The binder covered a largely helical surface of a SnoaL-like domain-containing protein from Actinomycetospora. Aromatic and aliphatic side chains formed a nonpolar patch there, bordered by acidic residues, a few arginines and loops with exposed backbone.

The target sequence was: MTTTTDTATVVRGIYDAFGRGDVPAVLGAFDPEIEWYESTGRIRGTYRGPQGVLDGVFVPISEEWEGFTVDTERLVSEGDVVVAVGTYRATCRATGKAMTSRFAHVWELRDGRAVRFEQIADTESFNAALS

The starting design, a minibinder of 86 residues, was: SSFDVFGGLSPRERRLLRRLTMLMVKMKQNGPTEDDLEEFKDVLDDAEEAAEEIDPKDVKKKRAFRFYLRIARGFYKRNKYILKLQ

In silico complex, binder last:
Amino acid sequence: MTTTTDTATVVRGIYDAFGRGDVPAVLGAFDPEIEWYESTGRIRGTYRGPQGVLDGVFVPISEEWEGFTVDTERLVSEGDVVVAVGTYRATCRATGKAMTSRFAHVWELRDGRAVRFEQIADTESFNAALS
Amino acid sequence: SSFDVFGGLSPRERRLLRRLTMLMVKMKQNGPTEDDLEEFKDVLDDAEEAAEEIDPKDVKKKRAFRFYLRIARGFYKRNKYILKLQ
């Protein structure tokens, strides 16, 4: 069985799971010691492991934003690194303001699991909707 | 396409879905144990009860919560079968 060193396929699977709301499938693709970096909003910071990402990123995003989507437009891969470029869209629950923010996500994989994630995004557009 | 399932949950609902989620991740990564499945079943039963208490007017919440429970029920059945086969 040939599986899993196609890093772009693993990352596409993560976005597909995210798009259908399958949080266990998303988190299940992570290494237990994944390092996760966010650059925008109140979630700006660093997180470790699937539980850290769930509690520090996914839950707060769900609480702060309505209809949060991650639309990938382009994936580029080389070796164990995948870069996804796309657009966030959501409405801030507290302010009612619509947000559209461009992002780049840098994924690093090992043995078919994500070991590092870094979010780089248009922080001005993202943060402007919060207040 | 979003993680909206955690938006607008009561503290009890949030605790139940988060625990189901982490148990599924654990069993997916390490394989199921009898203890994991026993806890999962208990949490799932509580989540099913909580789902019956959701305001029927909150259509989006009901739909998202029920979708998540379908994922959890399918996961339970598959992993109970896997454990039975050893």

All structures and binding effects described here, however plausible, were computed and not measured. Each candidate was made from the incumbent, the best design up to that point, and compared with it. Every substitution was in the binder.

The first candidate carried F6Y in the binder's N-terminal loop, where the phenylalanine lay against target V23, L54 and V59. With this substitution, affinity was predicted to decrease. The tyrosine kept the same neighbours, and binder D4 gained a salt bridge to target R93. The added hydroxyl was perhaps costly to bury among nonpolar side chains.

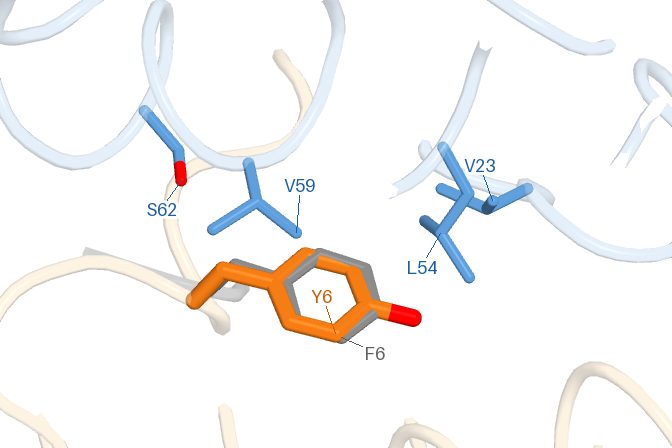
F6Y beside target V23, L54, V59 and S62, with the old side chain gray, the new one orange and target residues blue. Dashes in these pictures mark polar contacts in a single prediction; only those that persist from model to model count as bonds in the text.

S2W and F6N came together, replacing a loop serine that touched target F68 and the phenylalanine on the nonpolar patch. Computed binding came out far weaker than for the incumbent. The tryptophan took over target V23, L54 and V59 and reached F58 and S62, while the asparagine hydrogen-bonded to S62. The loop had apparently rearranged at a cost, though neither substitution could be blamed alone.

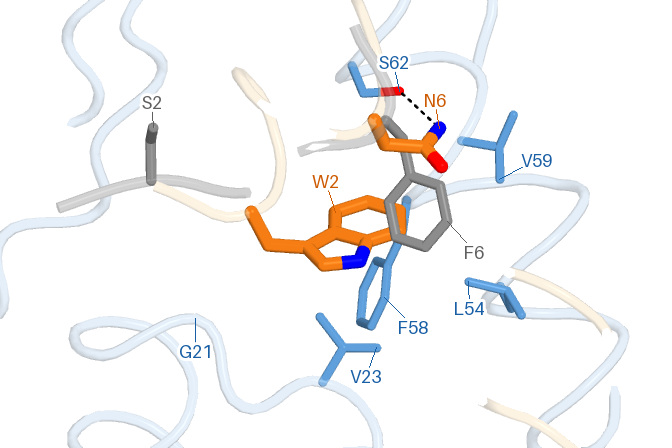
S2W and F6N near target V23, L54, F58, V59 and S62, with the old binder laid onto the new pose.

F3S removed a loop ring that rested on target F18, V23 and F58. The modelled affinity of the binder fell. Serine still touched target F18, kept the backbone hydrogen bond to S62 and added a bond to the F68 backbone, but lost V23 and F58. The polar gain probably failed to repay the lost nonpolar contact.

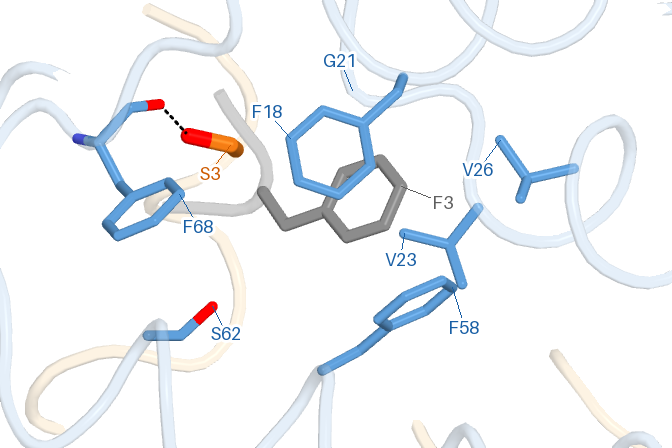
F3S with target F18, V23, F58, S62 and F68.

G7A and R18H altered a loop glycine that grazed target S62 and R93 and a first-helix arginine salt-bridged to target D55. Given this pair, the candidate was expected to surpass the incumbent in binding, and it took its place. Histidine hydrogen-bonded to target D55 and also lay against Q51 and L54, while alanine remained as peripheral as glycine. Elsewhere, binder D4 gained a salt bridge to target R93, and binder T21 lost target P24. The compact ring may have fitted better, or alanine may have steadied the loop, but their contributions were not separated.

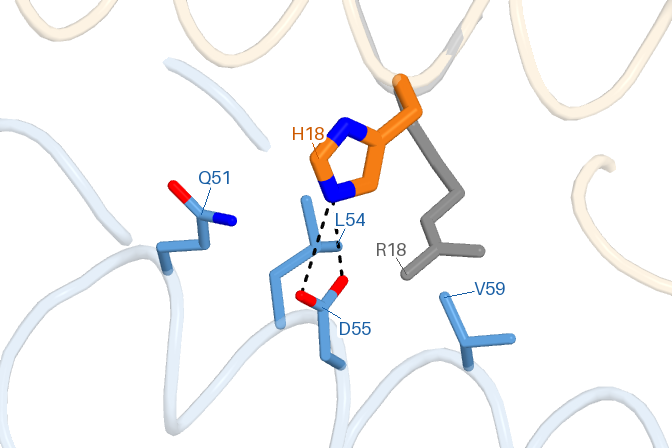
R18H with target Q51, L54, D55 and V59.

M24L changed a first-helix methionine that leaned on target P24. What it did, in the prediction, was reduce binding sharply. Leucine touched the same proline, so the contacts did not explain the loss.

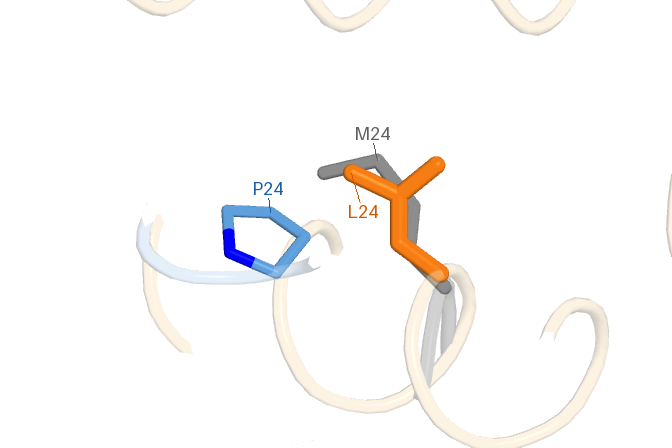
M24L beside target P24.

D4S replaced the loop aspartate that hydrogen-bonded to the backbone of target G67 and paired with target R93. Upon this substitution, the complex was predicted to form less readily. Serine lost both interactions and only brushed target S62, presumably lacking the reach and charge to anchor the loop.

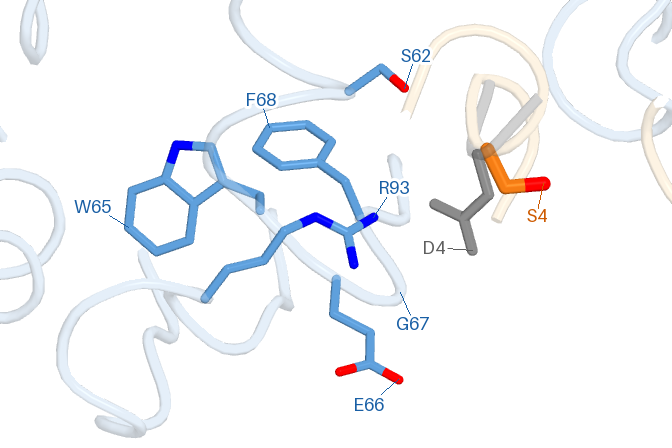
D4S with target S62, G67 and R93.

F6H and M24K put polar side chains where phenylalanine had met target V23, L54 and V59 and methionine had met target P24. In this event, a large decrease in affinity was predicted. The binder adopted a different pose, with the histidine against target E63 and the lysine salt-bridged to target D55. Disturbing both nonpolar contacts at once probably undermined the original arrangement.

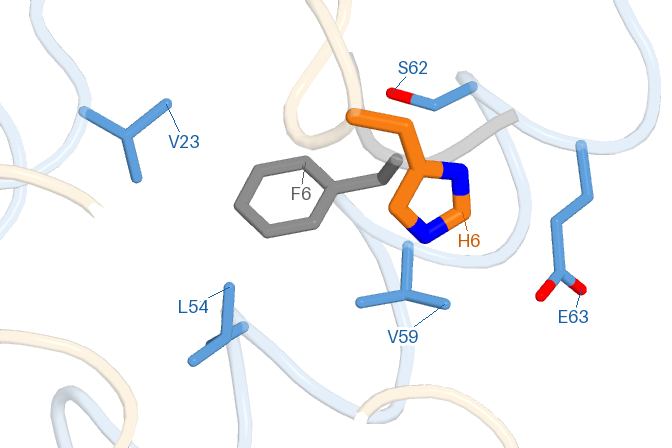
F6H with target V23, L54, V59, S62 and E63.

I71V shortened a third-helix isoleucine that touched target D22. Modelled binding came out much weaker than for the incumbent. Valine made no lasting target contact, binder V25 lost target P50, and binder Y68 lost target V23. The extra carbon of isoleucine seemed to help seat both helices.

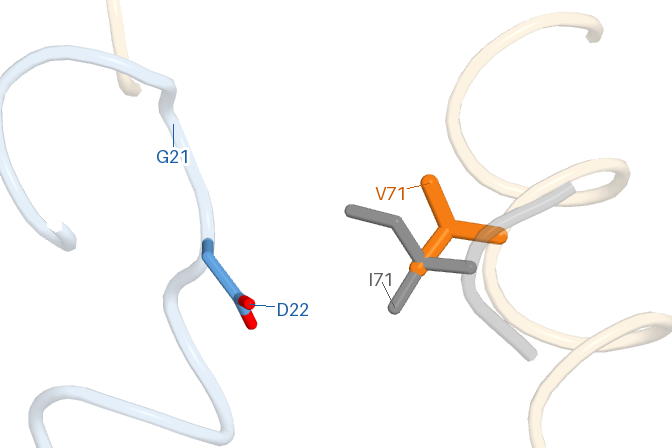
I71V beside target G21 and D22.

A7V and K28S enlarged the loop alanine at the fringe of target S62 and R93 and trimmed a first-helix lysine lying on target P24 and G28. The predicted affinity fell. Valine settled against target S62, but serine scarcely reached G28 and R113. Although binder Q29 gained target P32, binder D4 lost its bond to target G67 and binder H18 lost target L54. Either crowding in the loop or the missing lysine could have been responsible.

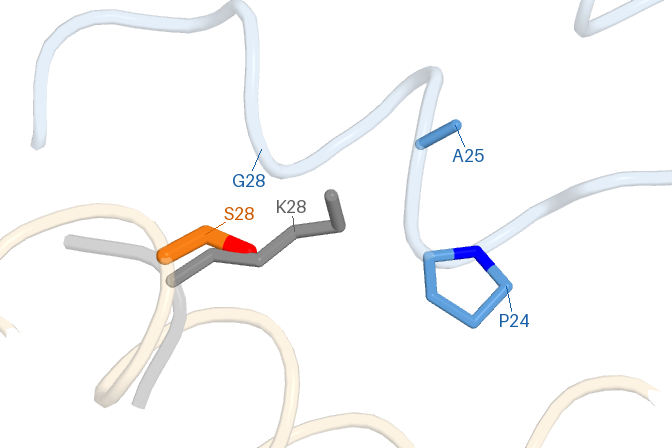
K28S with target P24, A25 and G28.

F3M exchanged the loop phenylalanine, then touching target F18, G21, V23 and F58, for a flexible chain. The candidate was expected to roughly equal the incumbent in binding and was not carried forward. Methionine kept all those partners except G21, suggesting that the site needed nonpolar bulk but not necessarily a ring.

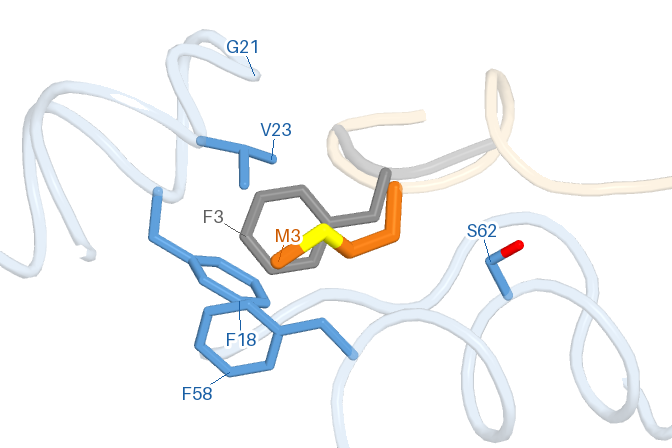
F3M with target F18, G21, V23 and F58.

Y68W enlarged a third-helix tyrosine that rested on target V23 and P24. Its computed effect was to reduce binding greatly. Tryptophan kept both neighbours, while binder K28 lost target P24 and binder F3 gained target S62. The larger ring may have nudged the interface, but these small shifts hardly explained so large a loss.

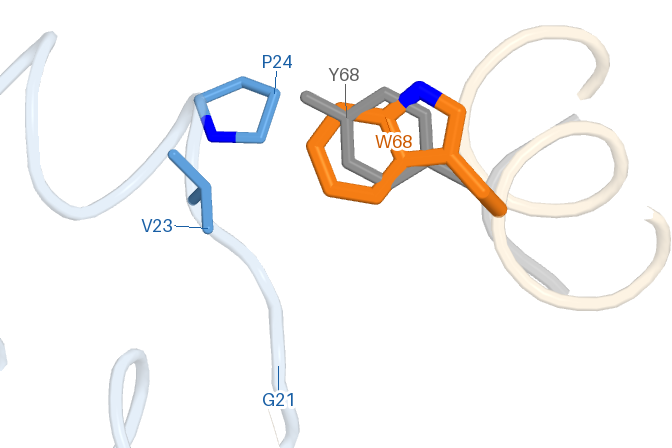
Y68W with target G21, V23 and P24.

F3L placed a branched aliphatic side chain where the ring had met target F18, G21, V23 and F58. Upon this substitution, the complex was predicted to form more readily, and the candidate became the incumbent. Leucine held target F18 and F58 and traded G21 and V23 for I61 and S62. Its shape probably suited this hollow better than the flat ring or the unbranched methionine, while supplying the bulk that serine lacked.

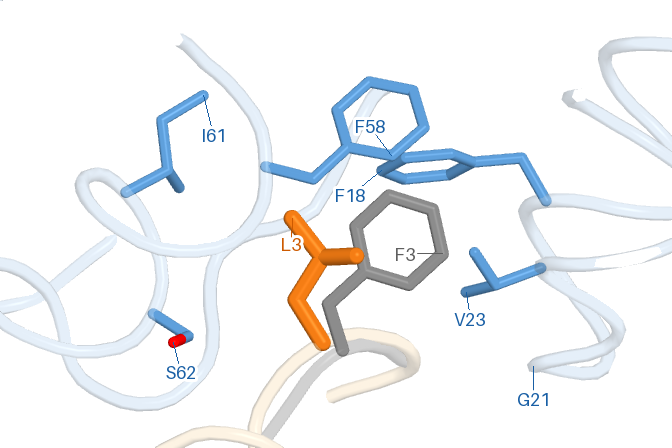
F3L with target F18, G21, V23, F58, I61 and S62.

S2H replaced a loop serine that by then touched target F18 and hydrogen-bonded to its backbone. With histidine there, affinity was expected to decrease. The ring lay against target R20 and G21 instead, and the hydrogen bond was gone. A small side chain likely approached the target backbone more easily.

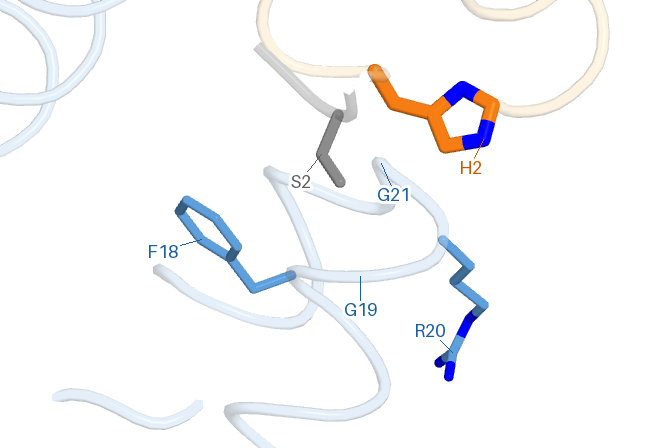
S2H with target F18, G19, R20 and G21.

F67K introduced a charge in the third helix, where phenylalanine had contacted target R20 and G21. Computed binding came out about equal to that of the incumbent, which was retained. Lysine only skimmed target R20, so the ring's contacts had apparently contributed little.

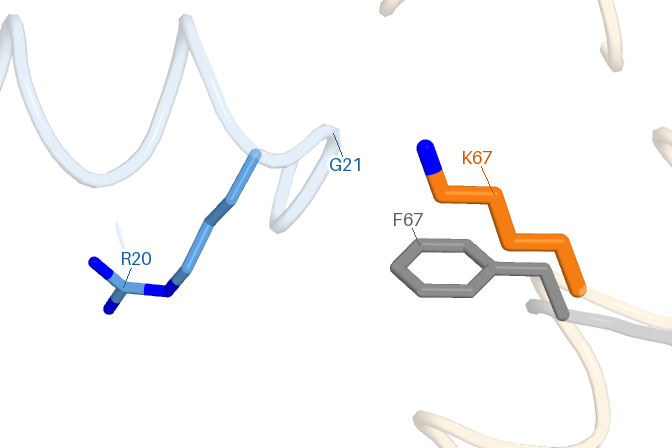
F67K beside target R20 and G21.

F6L set an aliphatic side chain in place of the loop ring on target V23, L54 and V59. The modelled affinity fell. Leucine touched target F58 and V59 but gave up V23 and L54, while binder T21 regained target P24 and binder K28 lost target A25. Nonpolar character alone seemed insufficient without the breadth of the phenyl ring.

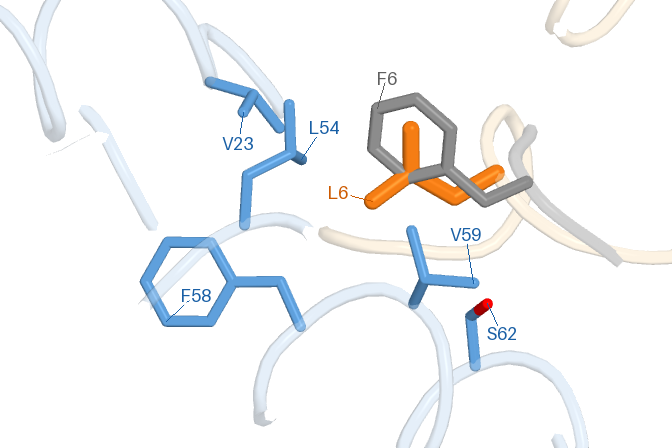
F6L with target V23, L54, F58 and V59.

K28Y changed the first-helix lysine, then lying along target P24 and A25. Given the tyrosine, the candidate was expected to surpass the incumbent in binding, and it was carried forward. The ring covered target P24, A25 and G28, and binder Q29 shifted its packing from target R113 to P32. These small target residues probably offered a shallow surface better matched by a flat ring than by a flexible, charged chain.

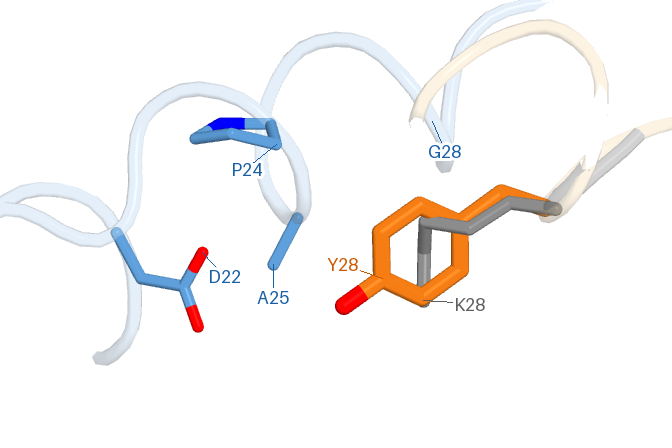
K28Y with target D22, P24, A25 and G28.

N79Q lengthened a third-helix asparagine that had no persistent contact with the target. What it did was leave predicted binding essentially as it was, and the incumbent stayed. Glutamine was equally disengaged, the likely reason for the indifference.

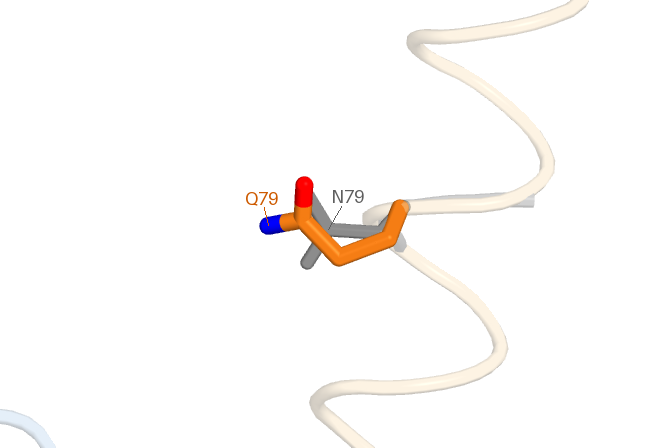
N79Q, with no target residue close enough to be drawn.

F6G removed the loop side chain that covered target V23, L54 and V59. The complex was predicted to form far less readily. The candidate could not be placed reliably on the target, so its contacts were unknown. Losing the ring and loosening the loop were both plausible causes.

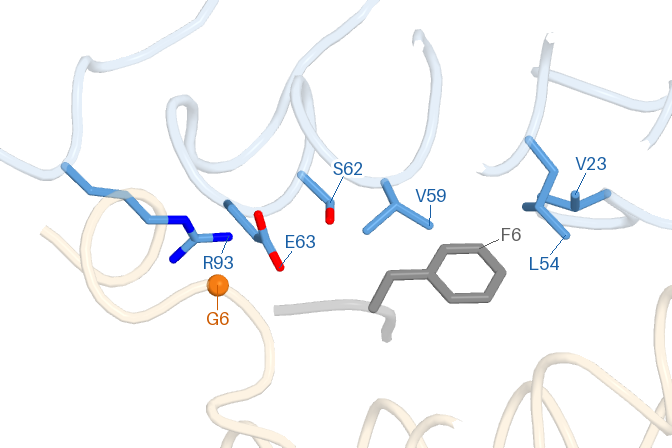
F6G near target V23, L54 and V59, with the candidate laid onto the earlier design's pose.

The best design overall was the incumbent established by K28Y, which also carried F3L, G7A and R18H. It was predicted to bind far better than the starting design, through a confidently modelled interface.

Its sequence was: SSLDVFAGLSPRERRLLHRLTMLMVKMYQNGPTEDDLEEFKDVLDDAEEAAEEIDPKDVKKKRAFRFYLRIARGFYKRNKYILKLQ

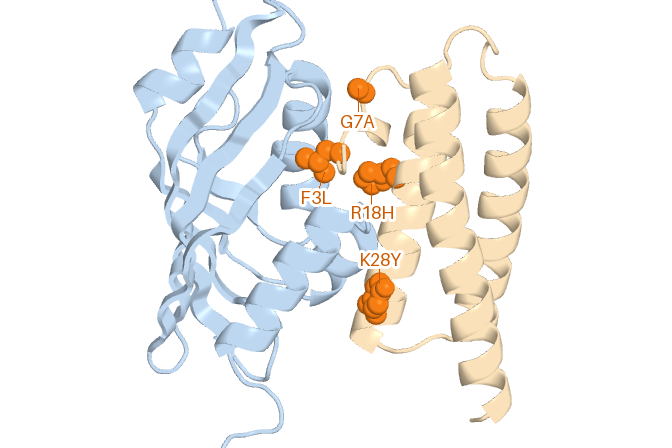
The whole final complex, with the target pale blue, the binder pale orange and side chains that differ from the start as orange spheres.

The predictions favored a binder whose N-terminal loop filled the nonpolar patch, with leucine at position 3 against target F18, F58 and I61 and phenylalanine at position 6 across target V23, L54 and V59. Beside these, they favored binder S2 for its bond to the target backbone and binder D4 for target G67 and R93. In the first helix, the preferred residues were M24 on target P24, an aromatic Y28 over target P24, A25 and G28, and H18 near target D55, the histidine having been introduced only together with binder A7. In the third helix, they were Y68 on target P24 and the full length of I71 against target D22, whereas binder positions 67 and 79 tolerated the changes tried.

The predictions disfavored polar or very small side chains at binder positions 3 and 6 and the loss of the loop's polar anchors. They also gave no reason to assume that a conservative substitution was safe, since M24L, Y68W and I71V each brought a large loss in computed binding.